Target: Immunoglobulin V-set domain-containing protein from common carp (*Cyprinus carpio carpio*), possibly a single domain of it: MEGESVTLNTDVTEIHKHDDILWKYGAEKSLIAKINQETGNSSTYDVPDGRFRDRLKLDDQTGSLTITNITTQHAGLYEVKIAAAKLSSKTFILSVFQRGQCLE

Starting binder, a nanobody, numbered straight along the chain rather than by an antibody scheme: QVQLQESGGGLVQAGGSLRLSCAASGRTSSSITIAWFRQTPGKEREFVAAIDWVGGEPLYADSVKGRLTISRGNAKNTVSLQMNVLKPDDTAVYYCAAYLIRRGRLHEYWGQGTQVTVSS

Predicted complex (target, then binder):
Amino acid sequence: MEGESVTLNTDVTEIHKHDDILWKYGAEKSLIAKINQETGNSSTYDVPDGRFRDRLKLDDQTGSLTITNITTQHAGLYEVKIAAAKLSSKTFILSVFQRGQCLE
Amino acid sequence: QVQLQESGGGLVQAGGSLRLSCAASGRTSSSITIAWFRQTPGKEREFVAAIDWVGGEPLYADSVKGRLTISRGNAKNTVSLQMNVLKPDDTAVYYCAAYLIRRGRLHEYWGQGTQVTVSS
């Protein structure tokens, strides 16, 4: 739904000190967020058209990603890669509907 | 809360076609997105295609563009994956997944999978 926030959950309850978290967007797999394994600090990134500017929040504890004030431009494929003891990944498909059209 | 059932898998020769179907039931909504993934042994699941109920454009992995077509099925609450010009590399278990947003969170649900085997 446009204008709302949506959270993509990693299903991780706590990130360990040496875990890397990388969030990628779109077919080009653009990096949009990460957690630095050495410091535990998070960073967010935009894509060239600016659609993610000031809209991404990364939970330092779980690695979950929140997208605020979503528009149709934020629809698409999201992938999180979690480099812990074993590399794993999870893919999300986000759809956004215009005109306040959440029917749920 | 959402149950998914795949069908239509089987054995086919290279160059052939199959049509997979995914039926959704339970607490669905008009804002649901249905996706297909596939998985070969020893590898992570690979995204194939996705479509939503309300007529958005389908999304495809680059590896399948032009050969696979996702569409809304004729039966209520179904999505189809038409698979043409099949290659041995398309051999995999194909999974249907559903995505929907509830209370600001993206939820996902999975079917049990259907085997597609493409022989040379």
């Amino acid at each position: 739904m446009e204008g709302e926030s949506v959270t993509l959950n990693t299903d991780v309850t706590e990130i360990h000190k040496h875990d890397d978290i990388l969030w990628k967007y779109g077919a080009e797999k653009s990096l949009i967020a990460k957690i630095n394994q050495e410091t535990g600090n998070s960073s967010t990134y935009d894509v060239p058209d600016g659609r993610f500017r000031d809209r991404l929040k990364l939970d330092d504890q779980t690695g979950s990603l929140t997208i605020t004030n979503i528009t149709t431009q934020h629809a698409g494929l999201y992938e999180v890669k979690i480099a812990a003891a074993k590399l794993s990944s999870k893919t999300f498909i986000l759809s956004v509907f215009q005109r306040g059209q959440c029917l749920e | 809360q959402v149950q998914l059932q795949e069908s239509g898998g089987g054995l086919v020769q290279a160059g052939g076609s199959l049509r997979l179907s995914c039926a959704a039931s339970g607490r669905t909504s008009s804002s649901i997105t249905i996706a297909w993934f596939r998985q070969t042994p020893g590898k992570e699941r690979e995204f194939v295609a996705a479509i939503d109920w309300v007529g958005g454009e389908p999304l495809y992995a680059d590896s399948v563009k032009g050969r696979l077509t996702i569409s809304r099925g004729n039966a209520k609450n179904t999505v189809s994956l038409q698979m043409n010009v099949l290659k041995p590399d398309d051999t995999a278990v194909y999974y249907c997944a559903a995505y929907l947003i509830r209370r600001g969170r993206l939820h996902e649900y999975w079917g049990q999978g259907t085997q597609v085997t493409v022989s040379s």

Nothing here was tested at the bench; the structures and every effect on binding are a model's predictions.

## Step 1: CDR1 and CDR3

The substitutions were S31E + T33V + Y99F + E108G. In the starting nanobody, S31 sat against target F97, and T33 packed on I93 and hydrogen-bonded to S95. Y99 lay on F92 and I93, with its side chain hydrogen-bonded to the backbone of T91. E108 formed a salt bridge with target K90.

As far as binding the target goes, S31E + T33V + Y99F + E108G is predicted to be strongly detrimental. The starting design stayed the current lead. The variant's modelled pose was too uncertain to read new contacts from. One likely contributor is E108G, since glycine has no charge to offer K90, but four substitutions moved together and none can be blamed alone.

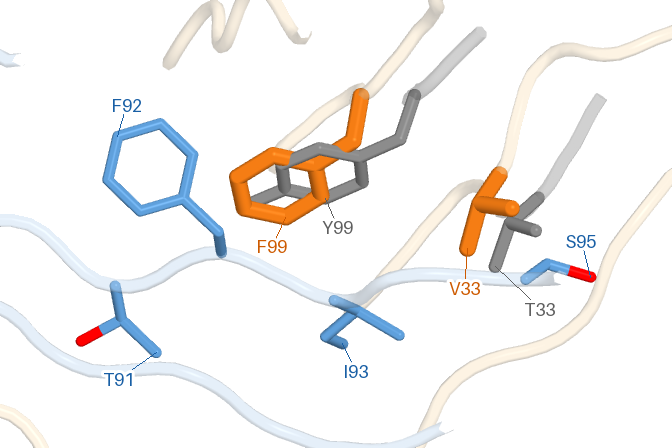
Close-up of Y99F and T33V near target residues T91, F92, I93 and S95, with the old side chains gray, the new ones orange and the target's residues blue. In every panel, a dashed line is a polar contact in that particular model; only those that persist from model to model count as bonds in the text.

## Step 2: CDR1 and the hydrophobic part of CDR3

Next came S31R + L100I + I101L. S31 touched target F97, L100 had no steady contact, and I101 packed on target V6 and L94.

With the current lead as the baseline, S31R + L100I + I101L is predicted to keep affinity for the target at about the same level, so the lead did not change. R31 now reached target M1, F97 and C102 and formed a salt bridge with E4, while the binder's D52 picked up a hydrogen bond to S95. L101 kept V6 but lost L94, and I100 still touched nothing steadily. Perhaps the new charge pairing at 31 offset the thinner packing at 101.

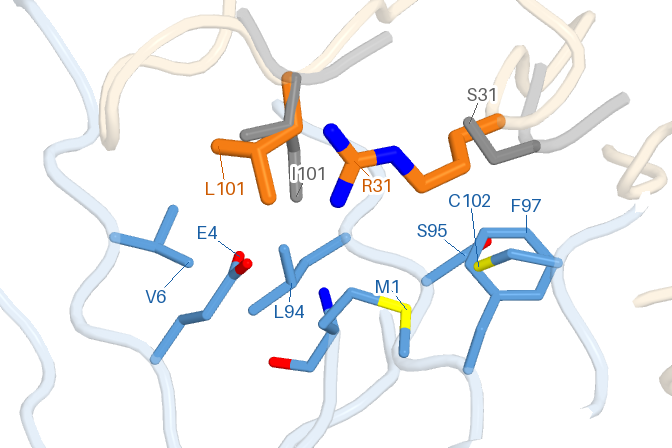
Close-up of I101L and S31R with target residues M1, E4, V6, L94, S95, F97 and C102.

## Step 3: a tyrosine at 106

This step combined S29K + S30L + R102G + L106Y. Binder residues S29, S30 and R102 had no steady contact with the target. L106 did: it packed on target L8 and F92, and its backbone hydrogen-bonded with the backbone of T7.

Affinity for the target after S29K + S30L + R102G + L106Y: predicted to be greatly reduced. The lead was kept. The model gave no dependable placement for the variant, so its contacts stay unknown. L106Y is a reasonable suspect, because tyrosine is bulkier and more polar than the leucine that rested on L8 and F92, though the other three changes can't be excluded.

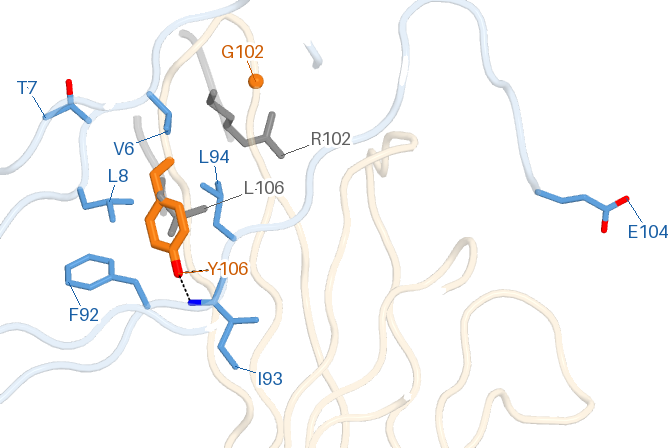
Close-up of L106Y and R102G with target residues V6, T7, L8, F92, I93, L94 and E104.

## Step 4: four smaller or stiffer side chains

The set was T33V + V54T + I101V + R105P. T33 packed on target I93 and hydrogen-bonded to S95, V54 lay on F97, and I101 covered V6 and L94. R105 made only slight contact with V6, T7 and N9.

The short version for T33V + V54T + I101V + R105P: likely worse binding, by a plain margin in the prediction. The lead stayed put. No trustworthy pose came out of the model here either. T33V may have mattered, as valine cannot hydrogen-bond to S95 through its side chain, but the step doesn't isolate it.

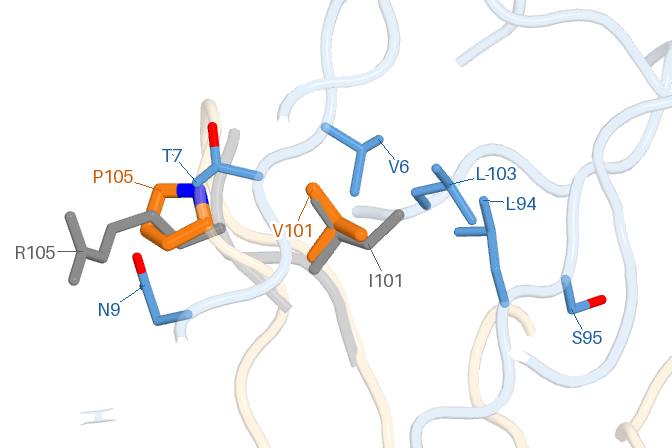
Close-up of I101V and R105P with target residues V6, T7, N9, L94, S95 and L103.

## Step 5: valines in CDR3

Here S31L + Y99V + G104V went in together. S31 touched target F97. Y99 packed on F92 and I93 and hydrogen-bonded to the backbone of T91, and G104 shared a backbone-to-backbone hydrogen bond with T7.

Given S31L + Y99V + G104V, the model would expect binding that is much diminished, and the lead was unchanged. The variant's position on the target was not resolved with any confidence. Y99V swaps a broad aromatic ring for a small side chain, which probably leaves F92 and I93 less well covered; the other two changes may share the blame.

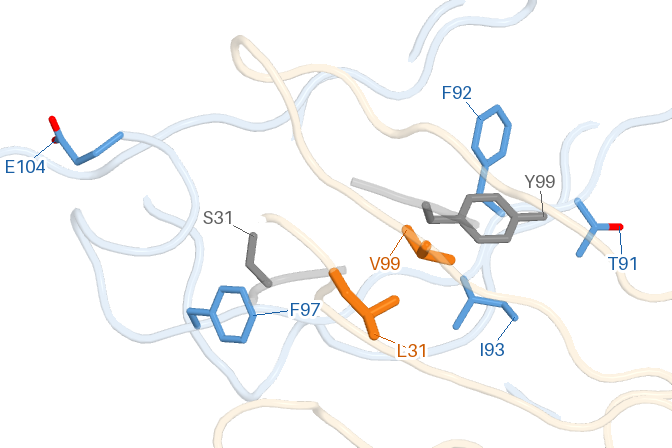
Close-up of Y99V and S31L with target residues T91, F92, I93, F97 and E104.

## Step 6: an arginine at 101

The substitutions were S31N + D52N + I101R + R105H. S31 and D52 both packed on target F97, I101 sat on V6 and L94, and R105 grazed V6, T7 and N9.

Comment attached to S31N + D52N + I101R + R105H: seems to hurt binding badly, according to the prediction. The lead was retained. The modelled complex was too unsure to give contacts. The likeliest problem is I101R, which puts a positive charge where a greasy side chain had met V6 and L94, though this remains an inference from a group of four.

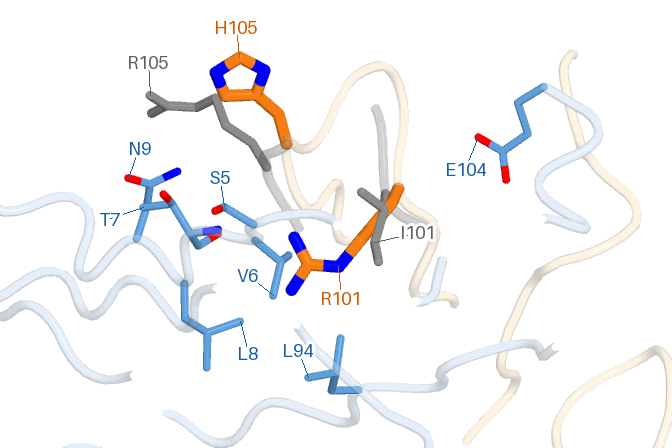
Close-up of I101R and R105H, laid onto the earlier design's pose, with target residues S5, V6, T7, L8, N9, L94 and E104.

## Step 7: the same arginine, with a change at 108

S31N + D52N + I101R returned, this time with E108D in place of R105H. The contacts at stake were F97 for S31 and D52, V6 and L94 for I101, and the salt bridge from E108 to target K90.

As far as binding the target goes, S31N + D52N + I101R + E108D is predicted to be highly detrimental. The lead held. Again, the new contacts could not be read reliably. The shared I101R is still a sensible suspect, whereas E108D at least preserves the negative charge facing K90.

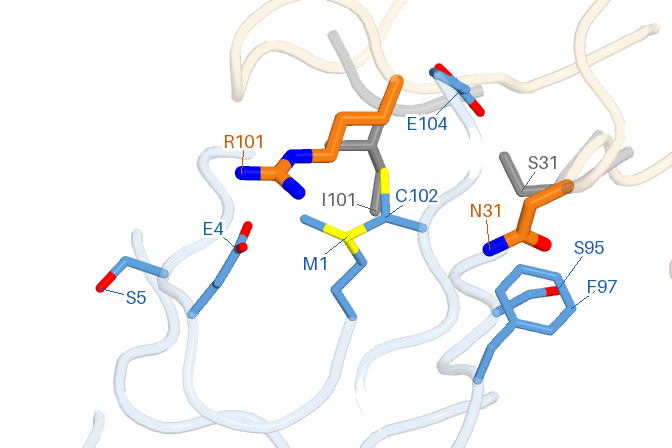
Close-up of I101R and S31N, laid onto the earlier design's pose, with target residues M1, E4, S5, S95, F97, C102 and E104.

## Step 8: positive charges

S29R + S31R + R105K was next. S29 had no steady contact, S31 packed on target F97, and R105 made light contact with V6, T7 and N9.

With the current lead as the baseline, S29R + S31R + R105K is predicted to hold affinity for the target roughly level, so the lead remained. R29 still found no steady partner, R31 kept F97, and K105 made the same light contacts as before. The binder's E108 did end up near target D11, a like-charge pairing. With so little changed at the interface, a flat result is unsurprising.

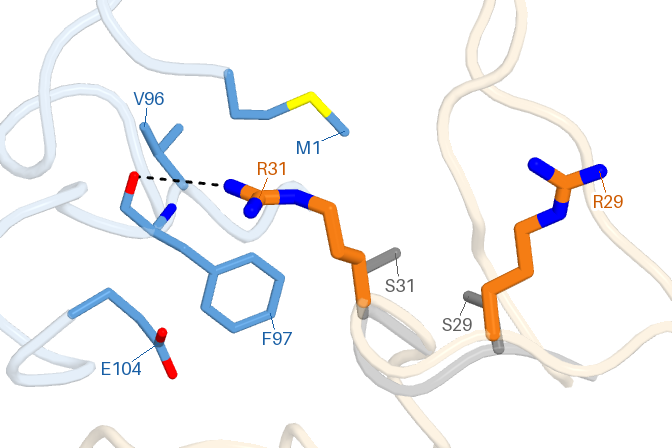
Close-up of S31R and S29R with target residues M1, V96, F97 and E104.

## Step 9: a glutamate at 99

The combination was S31R + T33Q + Y99E. S31 touched target F97, T33 packed on I93 and hydrogen-bonded to S95, and Y99 covered F92 and I93 while bonding to the backbone of T91.

Affinity for the target after S31R + T33Q + Y99E: predicted to be heavily reduced. The lead stood. The model could not settle on a pose. Y99E probably contributed, since a charged side chain is a poor match for F92 and I93, but T33Q changed in the same step.

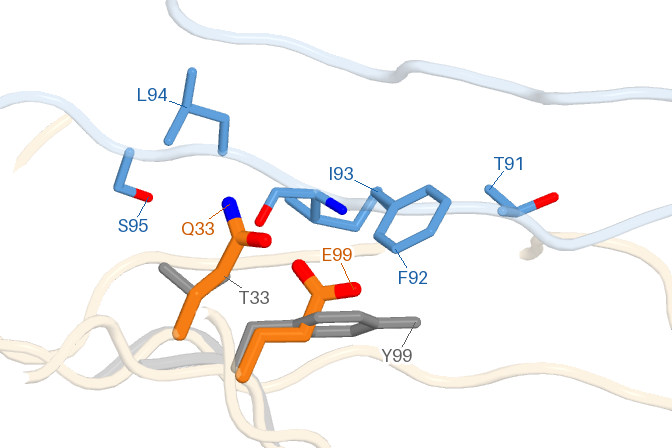
Close-up of Y99E and T33Q, laid onto the earlier design's pose, with target residues T91, F92, I93, L94 and S95.

## Step 10: a serine at 106

This step made S29D + L59Y + L106S. S29 had no steady contact and L59 only brushed target L77. L106 packed on L8 and F92, with its backbone bonded to that of T7.

The short version for S29D + L59Y + L106S: likely much worse binding, as predicted. The lead was not replaced. Contacts for the variant were too uncertain to report. Serine is small and polar, so L106S probably gave up the greasy packing on L8 and F92, though the step doesn't prove it.

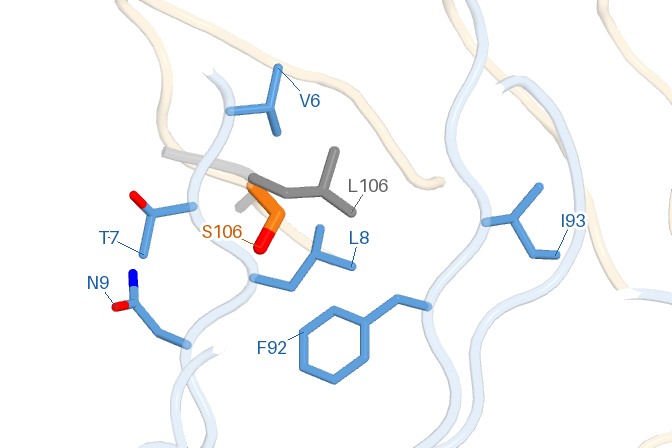
Close-up of L106S with target residues V6, T7, L8, N9, F92 and I93.

## Step 11: a proline at 108

S31N + R105H + E108P came next. S31 packed on target F97, R105 lightly touched V6, T7 and N9, and E108 held its salt bridge with K90.

Given S31N + R105H + E108P, the model would expect binding that is diminished, clearly though not drastically. The lead carried on. The predicted pose was not solid enough to interpret. Proline has no charge for K90, so losing the salt bridge is a plausible cause, with the other two changes unresolved.

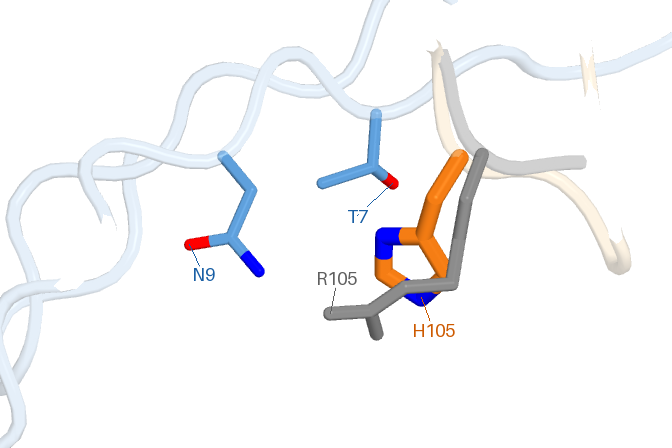
Close-up of R105H with target residues T7 and N9.

## Step 12: CDR2 and position 105

The substitutions were D52N + G55D + R105H. D52 packed on target F97, G55 touched nothing steadily, and R105 had its slight contacts with V6, T7 and N9.

Comment attached to D52N + G55D + R105H: seems to help binding, by prediction, and this design became the current lead. N52 kept F97, and D55 had no steady contact. H105 packed on T7 and hydrogen-bonded to N9, while the binder's V54 gained contact with Q101. The firmer hold at 105 may explain part of the gain, but the three changes were not separated.

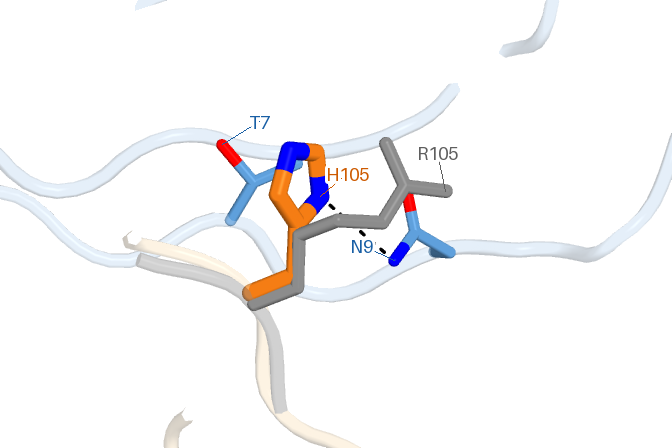
Close-up of R105H with target residues T7 and N9.

## Step 13: CDR2 with two conservative CDR3 changes

On top of that lead went W53M + V54R + Y99F + E108D. W53 had no steady contact; V54 packed on target F97, Q101 and C102. Y99 lay on F92 and I93 and hydrogen-bonded to the backbone of T91, and E108 paired with K90.

As far as binding the target goes, W53M + V54R + Y99F + E108D is predicted to be beneficial, so this became the current lead. R54 kept F97 but dropped Q101 and C102, and M53 still had no steady contact. F99 lost the hydrogen bond yet packed on T91, F92 and I93. D108 kept the K90 salt bridge despite sitting near D11. Elsewhere in the binder, N52 gained a hydrogen bond to S95, D55 now packed on F97, and E44 came close to like-charged E79. Keeping an aromatic ring at 99 and an acid at 108 probably preserved the key chemistry; the source of the gain itself is unclear.

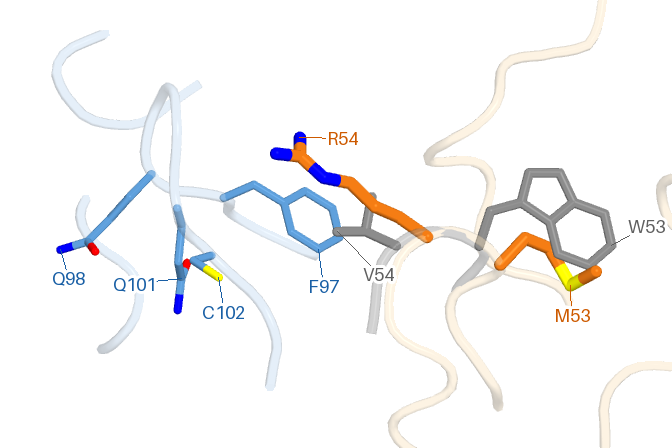
Close-up of V54R and W53M with target residues F97, Q98, Q101 and C102.

## Step 14: four contact positions at once

N52V + I101T + G104V + L106F was tried next. N52 hydrogen-bonded to target S95 and packed on F97, and I101 covered V6 and L94. G104 and L106 each shared a backbone-to-backbone hydrogen bond with T7, and L106 also packed on L8, F92 and L94.

With the current lead as the baseline, N52V + I101T + G104V + L106F is predicted to lower affinity for the target sharply. The lead was kept. No reliable contacts could be assigned. N52V removes the polar group that could bond to S95, one likely loss among several.

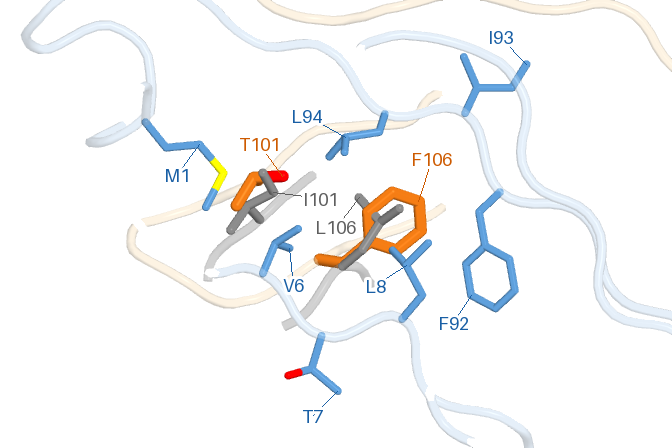
Close-up of L106F and I101T with target residues M1, V6, T7, L8, F92, I93 and L94.

## Step 15: larger side chains in CDR2

The substitutions were N52K + R54W + G104N. N52 bonded to target S95 and packed on F97, R54 packed on F97, and G104 had its backbone bond with T7.

Affinity for the target after N52K + R54W + G104N: predicted to be about unchanged, and the lead stayed. K52 packed on S95 only, while W54 covered S95 and F97. N104 kept the backbone bond with T7 and added a side-chain hydrogen bond to the backbone of S5. The binder's D55 let go of F97. Gains and losses may simply have balanced.

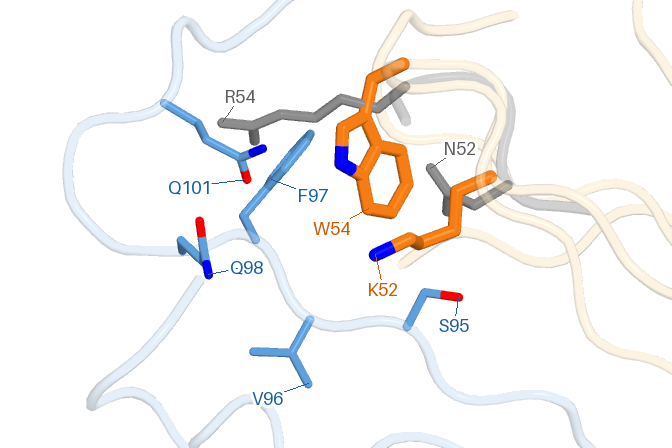
Close-up of R54W and N52K with target residues S95, V96, F97, Q98 and Q101.

## Step 16: a valine at 106

R54Y + D55N + L106V followed. R54 and D55 both packed on target F97, and L106 packed on L8, F92 and L94 beside its backbone bond with T7.

The short version for R54Y + D55N + L106V: likely worse binding, a plain drop in the prediction. The lead was unchanged. Y54 kept F97, added Q101 and hydrogen-bonded to that residue's backbone. But N55 had no steady contact, V106 lost L94 while keeping the rest, and N52 lost its bond to S95. Valine's smaller size probably explains the thinner packing at 106, and the combined losses seem to outweigh what Y54 gained.

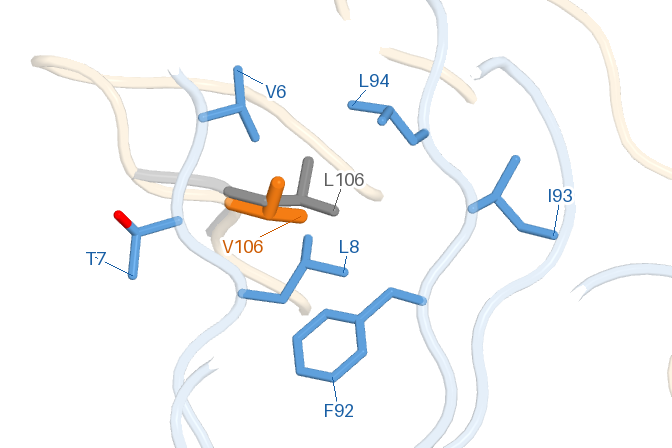
Close-up of L106V with target residues V6, T7, L8, F92, I93 and L94.

## Step 17: position 99 and the CDR3 tip

The set was R54Y + F99V + G104D + H105N. R54 packed on target F97 and F99 on T91, F92 and I93. G104 shared its backbone bond with T7, and H105 packed on T7 and hydrogen-bonded to N9.

Given R54Y + F99V + G104D + H105N, the model would expect binding that is far weaker. The lead was kept. The variant's pose was too doubtful to analyse. F99V again trades an aromatic ring for a small side chain, a probable loss against F92 and I93, though three other positions moved too.

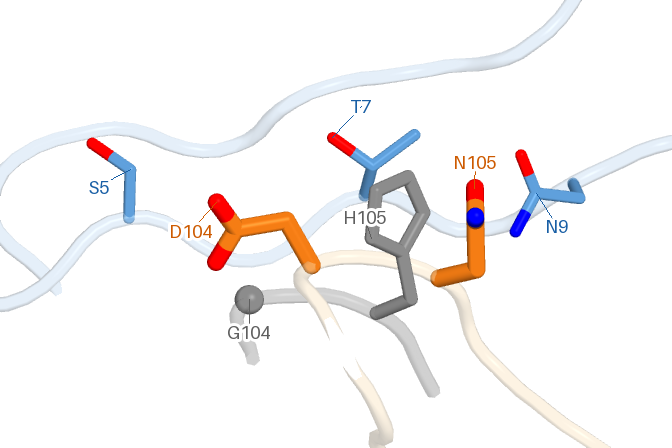
Close-up of G104D and H105N, laid onto the earlier design's pose, with target residues S5, T7 and N9.

## What this target wants from a binder

The overall best is the step 13 design, which carries D52N + G55D + R105H + W53M + V54R + Y99F + E108D and is predicted to bind far better than the start, with moderate confidence in its modelled interface: QVQLQESGGGLVQAGGSLRLSCAASGRTSSSITIAWFRQTPGKEREFVAAINMRDGEPLYADSVKGRLTISRGNAKNTVSLQMNVLKPDDTAVYYCAAFLIRRGHLHDYWGQGTQVTVSS

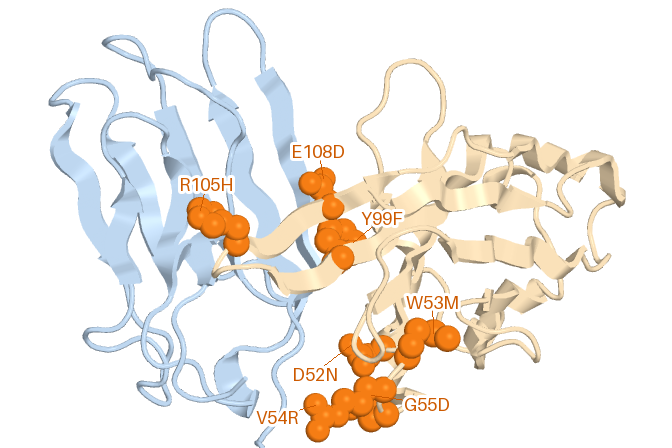
The whole final complex, with the target pale blue, the binder pale orange and the side chains that differ from the start shown as orange spheres.

The predictions favor a greasy CDR3 core. Position 99 wants an aromatic ring over target F92 and I93: tyrosine and phenylalanine both appeared in leads, while sets with valine or glutamate fell far behind. Position 106 favors leucine; every set that replaced it lost ground. Position 101 suits isoleucine, with leucine tolerated in one set, and arginine is best avoided beside V6 and L94.

Around that core, polar and charged groups matter. Position 108 should stay acidic to face K90, and aspartate serves. Threonine at 33 is worth keeping for I93 and S95, since each set that changed it did worse. Asparagine at 52 can bond to S95, and histidine at 105 can reach T7 and N9, though it also appeared in losing sets. At 104, glycine is the safe choice; asparagine was tolerated, while sets with valine or aspartate lost.

The F97 patch looks more forgiving. Arginine at 31 was tolerated twice, and at 54 arginine sits in the best design while tryptophan held level in one set. Most of these changes were made in groups, so treat each position's lesson as a lead to test singly.